# Side-chain swaps in a minibinder against a bacterial GIY-YIG domain-containing protein

Target sequence: MRDFHLRFFIERRWPDGIEELIDIEDENILWAPEIAGAYVLGANQGTMFSYPWGNSPIYYIGQSRDLRKKLAEHRKYILLAKNDRGEQRWWPRYQYGASFGATVAWYLGRGSQFAHRLEYDLVTSFYEMYGSIPLANSRWPTKLRPVHGTNEG

Starting binder: SNPYRDLYTDLAKGVMKGFDAAFDAKKAAKKLGIDTEETRKAIEKVEDALDATRKAIMELKKVLMELDKQQ

Predicted structure:
Amino acid sequence: MRDFHLRFFIERRWPDGIEELIDIEDENILWAPEIAGAYVLGANQGTMFSYPWGNSPIYYIGQSRDLRKKLAEHRKYILLAKNDRGEQRWWPRYQYGASFGATVAWYLGRGSQFAHRLEYDLVTSFYEMYGSIPLANSRWPTKLRPVHGTNEG
Amino acid sequence: SNPYRDLYTDLAKGVMKGFDAAFDAKKAAKKLGIDTEETRKAIEKVEDALDATRKAIMELKKVLMELDKQQ
Repeated sequence: MRDFHLRFFIERRWPDGIEELIDIEDENILWAPEIAGAYVLGANQGTMFSYPWGNSPIYYIGQSRDLRKKLAEHRKYILLAKNDRGEQRWWPRYQYGASFGATVAWYLGRGSQFAHRLEYDLVTSFYEMYGSIPLANSRWPTKLRPVHGTNEG
Repeated sequence: SNPYRDLYTDLAKGVMKGFDAAFDAKKAAKKLGIDTEETRKAIEKVEDALDATRKAIMELKKVLMELDKQQ
């Protein structure tokens, strides 16, 4: 069921785009290639996060020049944050996965220079669907930056 | 390390290098003034072939992962 939400979100944008859908704790995460790509992380234990225009298990969208390294980092720190039981401050991208589980979907673009574009397109699509960037993302893409009200709140 | 996984990821790197070369070809066409509809379509056919190759490599990945499990 949760994999359907990740697959549905990605396939609306890139119908043939999903390379893999896998639990971040699965050792087969290491089969991600050492090349550029983008990825989407979603809670996999039933949680749906509330966004301004709807609910989604998706909490983070990222990219890397080396997918294997980046996904292994998420796996490592999600597992450490799970075992820490809240004693340390973890970046939200690890703490959400530790608290709610994480399934990752990743995909490769048409070239090494497109990882940022893939991420931008995914975040843009997420914003268009849900009214905000994912909860664990720390930066708004330039074109999506809020321009109304104060940013000092 | 893992020779089955390395075989798959080496092929994935090769496809990515092909896409990078196609991107460079598009840039070169613009610099040479031959960024025509026919040139773009020809490069797109190369990219489509790379996508088909990527799909075939994904099928090979499944076989390699199964062989790795048997070890």

Every structure and outcome here reflects a computer model's view of the interface, not a laboratory measurement.

## Glutamate in place of Ala12, methionine in place of Asp20

In the starting design, the first incumbent, both residues sat on the binder's first helix. Ala12 rested on target Pro33, and Asp20 hydrogen-bonded to the side chain and backbone of target Ser112.

The variant was far less likely to bind, by the model, and had no reliable placement. Crowding at Pro33 or loss of the serine bonds could have been responsible.

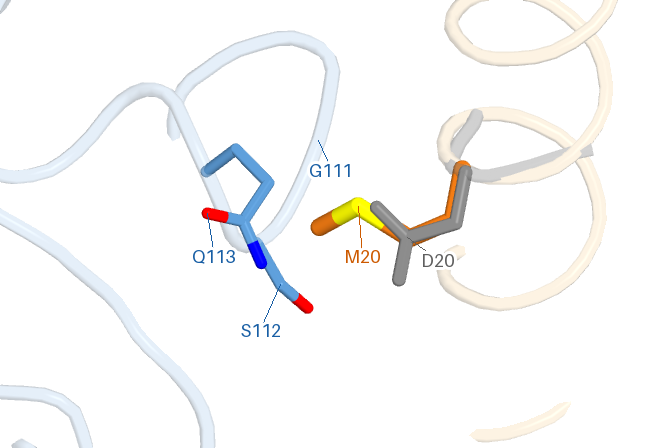
Methionine in place of Asp20, overlaid on the incumbent's pose near target Gly111, Ser112 and Gln113, with the old side chain gray, the new one orange and target residues blue. Throughout, dashed lines are the polar contacts of just the one model drawn; the description keeps to bonds found in a majority of the models.

## Alanine in place of Phe19, glutamine in place of Glu47

Both binder residues met target Arg110, Phe19 by packing and Glu47, from the second helix, through a salt bridge.

Predicted binding fell sharply, and no dependable pose emerged. Stripping both a ring and a negative charge from around the arginine may have left it poorly held.

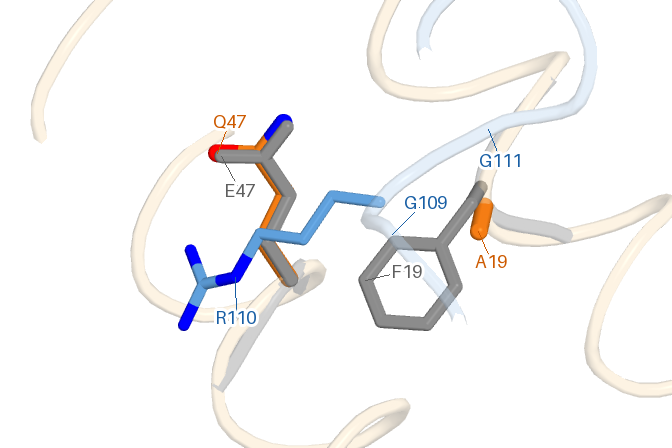
Alanine in place of Phe19 and glutamine in place of Glu47, overlaid on the incumbent's pose beside target Arg110.

## Arginine in place of Glu47, leucine in place of Lys55

The binder's Glu47 paired with target Arg110, while Lys55 only grazed target Asp16.

This was a poorer predicted binder. Leu55 settled against Asp16, but Arg47 hardly reached Arg110, and binder Asp48 lost its own bridge to it. Repulsion between the arginines is a plausible cause, though the leucine may have contributed.

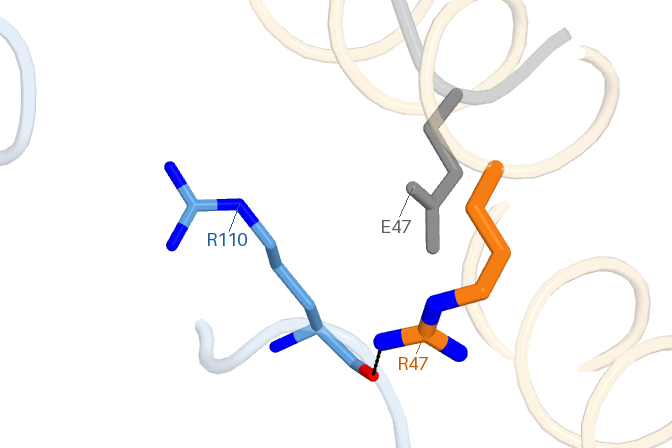
Arginine in place of Glu47, near target Arg110.

## Leucine in place of Asp20, tryptophan in place of Met65

Binder Asp20 bonded to target Ser112, and Met65, late in the second helix, lay against target Asn28 and Trp31.

By the score, the variant was far inferior. Trp65 extended to target Glu27, but Leu20 merely brushed target Gly111 and Gln113, and binder Thr9 and Ala12 left target Pro33. Leucine cannot replace aspartate's hydrogen bonds, and the bulky tryptophan may also have shifted the binder.

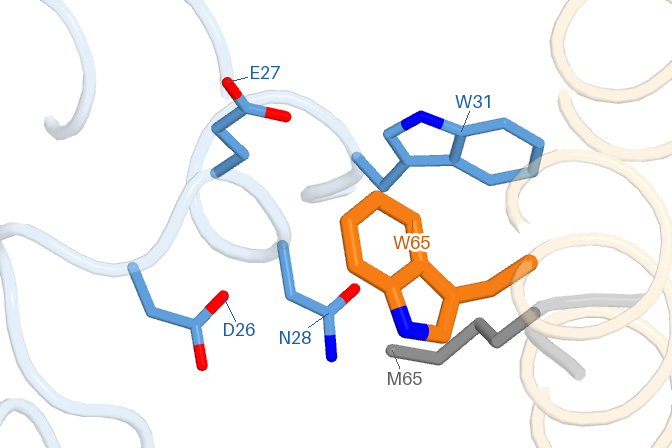
Tryptophan in place of Met65, among target Glu27, Asn28 and Trp31.

## Tyrosine in place of Met16, histidine in place of Met65

On the first helix, Met16 touched target Ile35, Leu108, Gly111 and Ser112. Met65 lay on target Asn28 and Trp31.

The swaps were predicted to diminish binding. Yet Tyr16 bonded to the Ser112 backbone, and His65 to target Glu27, Asn28 and Trp31. Binder Thr9 and Ala12 again left target Pro33, so the new bonds may have come at the expense of fit.

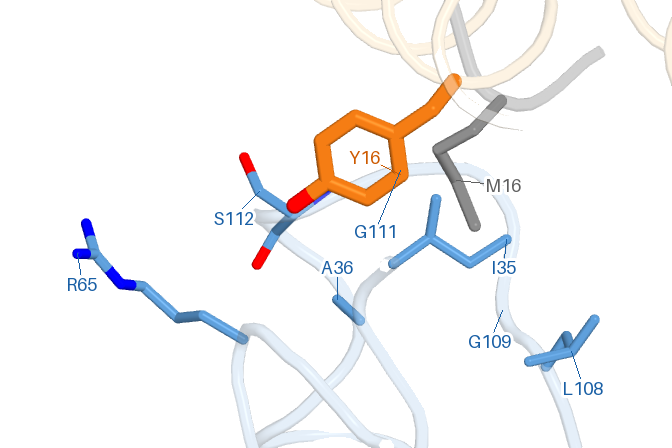
Tyrosine in place of Met16, with target Ile35, Ala36, Gly111 and Ser112.

## Aspartate in place of Tyr8

Tyr8, early in the binder's first helix, leaned on target Trp31.

This single swap made a much poorer predicted binder, which the model could not position with confidence. A short, charged side chain probably could not cover the tryptophan as an aromatic ring had.

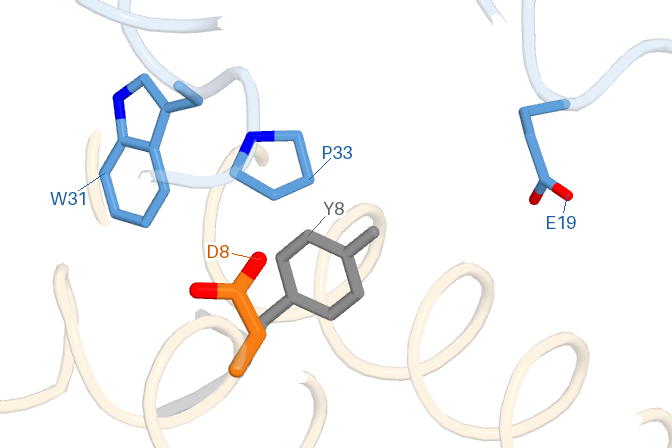
Aspartate in place of Tyr8, near target Trp31 and Pro33.

## Lysine in place of Phe23, serine in place of Leu64

The binder's Phe23 met target Phe114, and its Leu64 met target Trp31.

Binding became far less likely, by the model, and the pose was uncertain. Both swaps put polar groups opposite aromatic rings, presumably weakening hydrophobic packing, but their effects could not be separated.

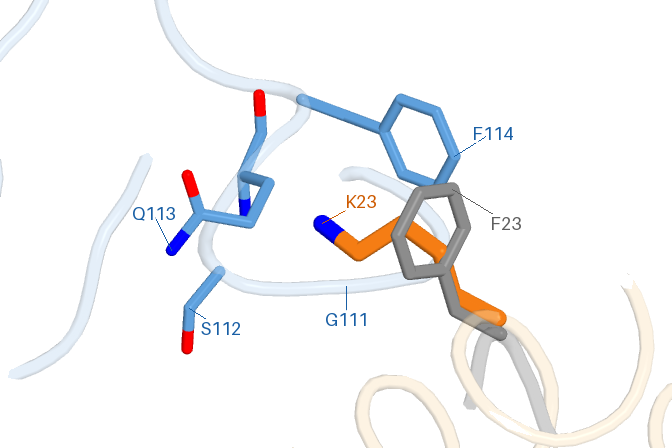
Lysine in place of Phe23, overlaid on the incumbent's pose near target Ser112 and Phe114.

## Methionine in place of Phe23

Here only the binder's ring facing target Phe114 was exchanged.

Predicted binding was essentially unchanged, and the incumbent stayed. Met23 found no lasting partner, and binder Glu47 lost its bridge to target Arg110. Both interactions therefore seemed dispensable.

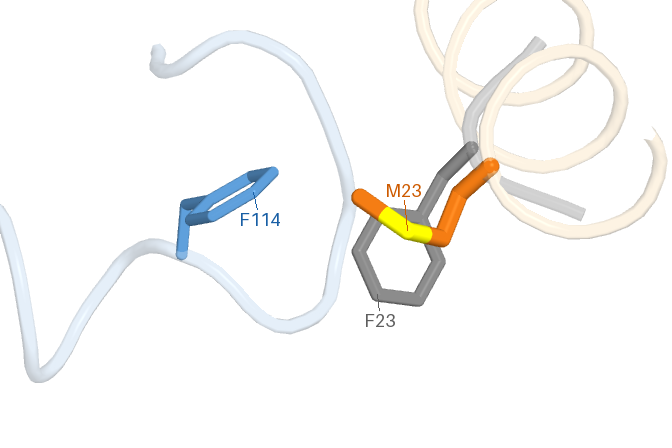
Methionine in place of Phe23, beside target Phe114.

## Glutamate in place of Asp48

Asp48 was another second-helix acid paired with target Arg110.

The variant was comparable by the score and was not kept. The longer Glu48 made no persistent contact, so neighboring binder acids probably sufficed for the arginine.

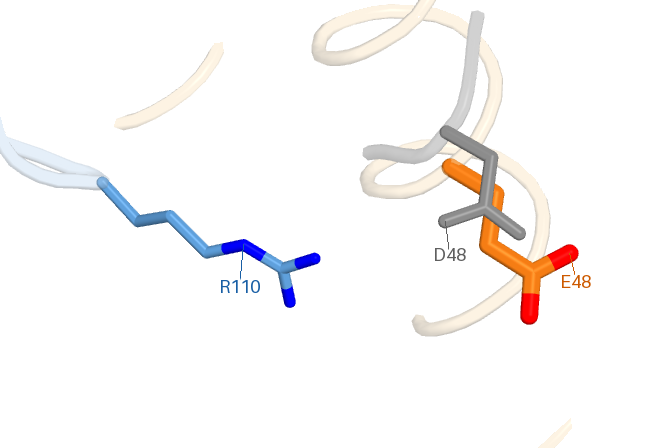
Glutamate in place of Asp48, near target Arg110.

## Glutamine in place of Arg5

Binder Arg5 lay across target Leu30 and Trp31, close to the like-charged target Arg68.

The model judged this variant less likely to bind. Gln5 kept the packing and removed the apparent repulsion, but binder Lys13 lost its salt bridge to target Glu34. The first helix may have shifted slightly to its cost.

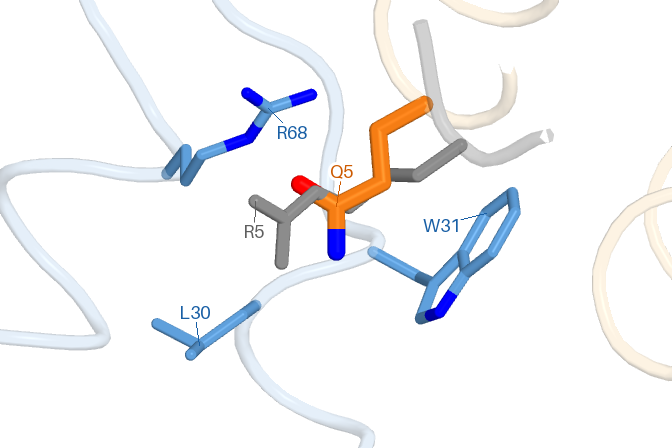
Glutamine in place of Arg5, with target Leu30, Trp31 and Arg68.

## Valine in place of Ala12, tyrosine in place of Asp51

Binder Ala12 sat on target Pro33, and Asp51 formed a salt bridge with target Arg110.

The result was about as good a predicted binder, leaving the incumbent in place. Val12 only skimmed Pro33, while Tyr51 packed against Arg110 and target Asp16. Ring packing may have substituted for the charge pair, or the swaps may have offset each other.

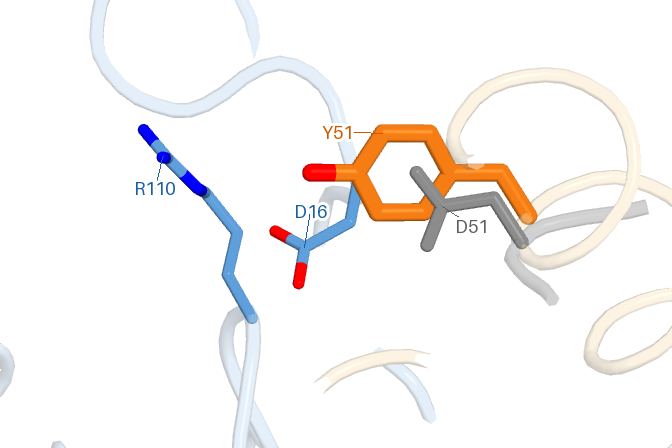
Tyrosine in place of Asp51, with target Asp16 and Arg110.

## Glutamate in place of Lys41 and of Met58

On the binder's second helix, Lys41 had no regular target partner, and Met58 rested on target Glu19.

Together the swaps were predicted to boost binding, and the variant became the incumbent. Glu41 also lacked a partner, and Glu58 just grazed target Leu108. Elsewhere, binder Tyr8 gained target Pro33, Thr9 moved toward target Glu34 and Arg68, and Glu47 released target Arg110. The new side chains' own contacts did not explain the gain.

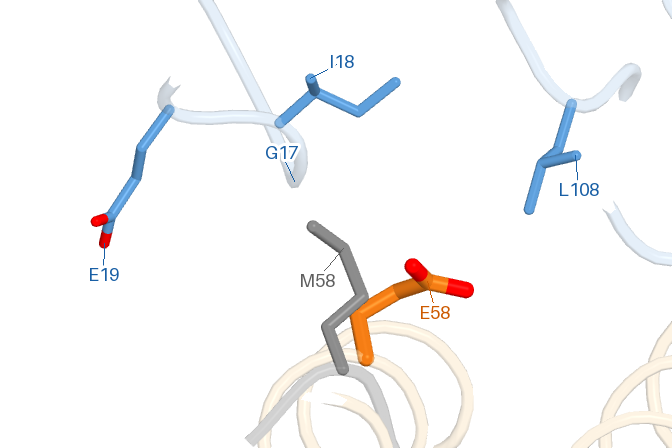
Glutamate in place of Met58, near target Glu19 and Leu108.

## Alanine in place of Arg54

In the new incumbent, binder Arg54 packed along target Leu108 and hydrogen-bonded to the backbone there and at Gly109.

The variant was a far poorer predicted binder. Ala54 made only glancing contact with target Trp14, apparently too short to supply either the packing or the bonds.

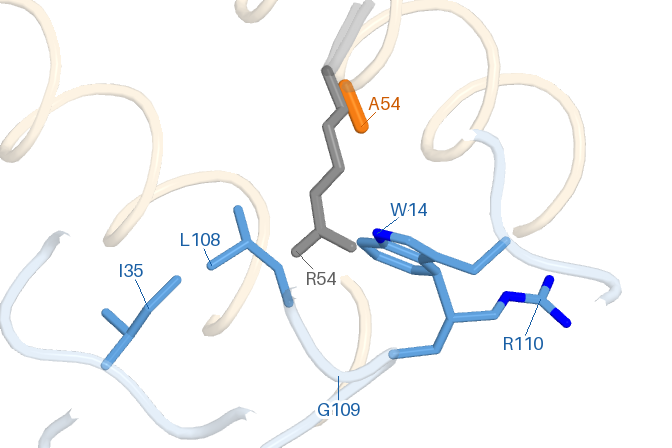
Alanine in place of Arg54, with target Trp14, Leu108 and Gly109.

## Methionine in place of Arg54

This swap exchanged the same binder arginine, with its contacts to target Leu108 and Gly109, for a long nonpolar chain.

It proved inferior by the score, though less severely than alanine. Met54 retained the Leu108 packing without the backbone bonds, suggesting that length supplied part of arginine's value.

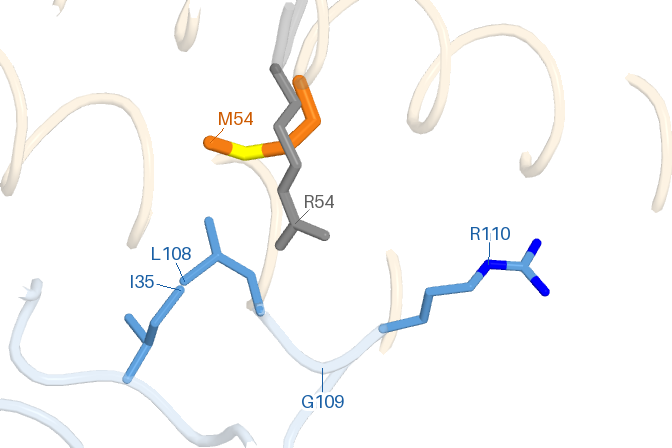
Methionine in place of Arg54, beside target Leu108 and Gly109.

## Glutamate in place of Met16

Binder Met16 now touched target Ile35, Ala36 and Gly111.

The variant was more likely to bind, by the model, and took over as incumbent. Glu16 packed against target Ile35, Gly111 and Ser112 and hydrogen-bonded to the Ala36 backbone, while binder Thr9 gained a bond to the target Glu34 backbone. Glutamate probably suited this loop site by offering methionine-like reach with a tip able to accept a backbone hydrogen bond.

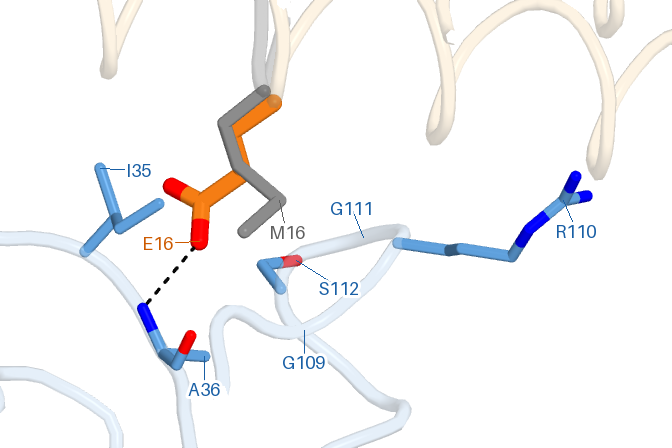
Glutamate in place of Met16, among target Ile35, Ala36, Gly111 and Ser112.

## Lysine in place of Glu37, methionine in place of Arg54

Binder Glu37 had no consistent target contact. Arg54 still lay on target Leu108 and bonded to the Gly109 backbone.

Predicted binding held roughly level, and neither swap was retained. Lys37 found no partner, and Met54 again kept only the packing. Glu16 or Lys37 may have cushioned methionine's earlier cost, but the contacts did not show how.

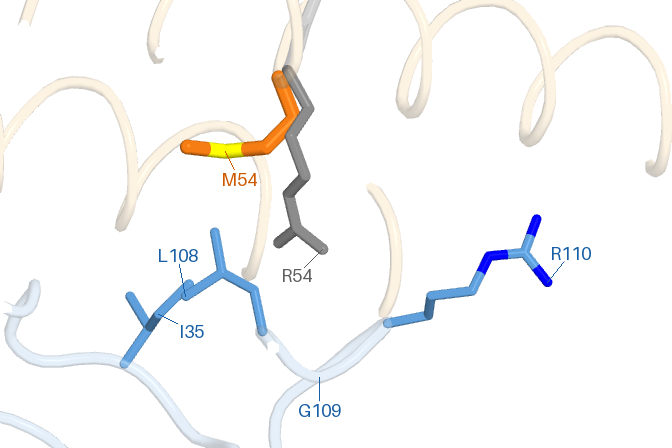
Methionine in place of Arg54 in the Glu16 binder, near target Leu108 and Gly109.

## Tyrosine in place of Phe19, phenylalanine in place of Met65

The binder's Phe19 covered target Arg110, and Met65 touched target Asn28 and Trp31.

This pair was predicted to diminish binding. Tyr19 added target Gly111 and Phe65 added target Glu27, but binder Ala12 left target Pro33 and Thr9 lost its bond to target Glu34. A similar shift at Pro33 accompanied every ring tried at position 65, hinting at a poor fit, although none was tested alone.

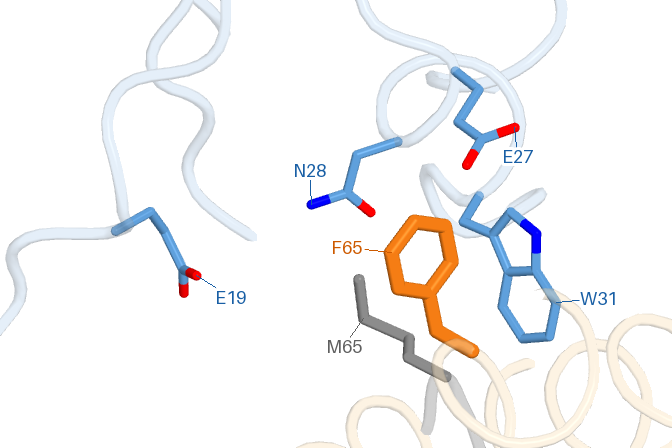
Phenylalanine in place of Met65, with target Glu27, Asn28 and Trp31.

## What the predictions favor against this target

The best design carried glutamate in place of Met16, Lys41 and Met58. It was a far better predicted binder than the start, with a confidently modelled interface.

Final binder: SNPYRDLYTDLAKGVEKGFDAAFDAKKAAKKLGIDTEETREAIEKVEDALDATRKAIEELKKVLMELDKQQ

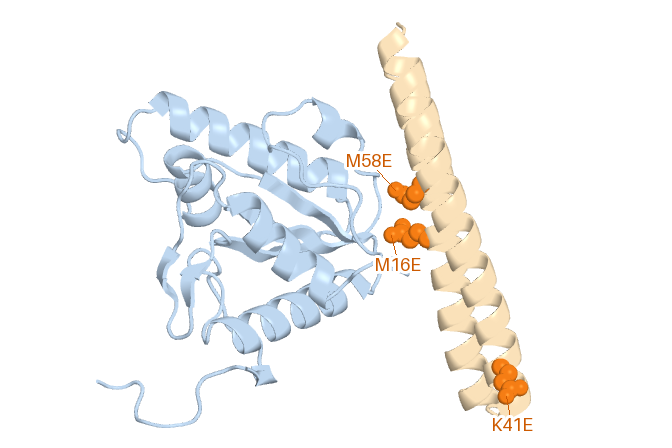
The final complex, with the target pale blue, the binder pale orange and side chains that differ from the start as orange spheres.

The predictions favor covering target Trp31 with an aromatic binder residue at position 8, supported by Arg5, Leu64 and Met65. Along the target's loops, they favor glutamate at 16 to reach the Ala36 backbone, and a long side chain at 54, preferably arginine, for Leu108 and Gly109. Paired swaps suggest, less firmly, keeping a small residue at 12, aspartate at 20 for target Ser112, and phenylalanine at 19 for target Arg110. Glutamates at 41 and 58 were favored together, for unclear reasons.

Binder Phe23 and the individual salt bridges to Arg110 appeared more forgiving. The predictions argue against aspartate at 8, glutamine at 5 and alanine at 54, and more tentatively against positive charge facing Arg110, nonpolar residues at 20 and rings at 65.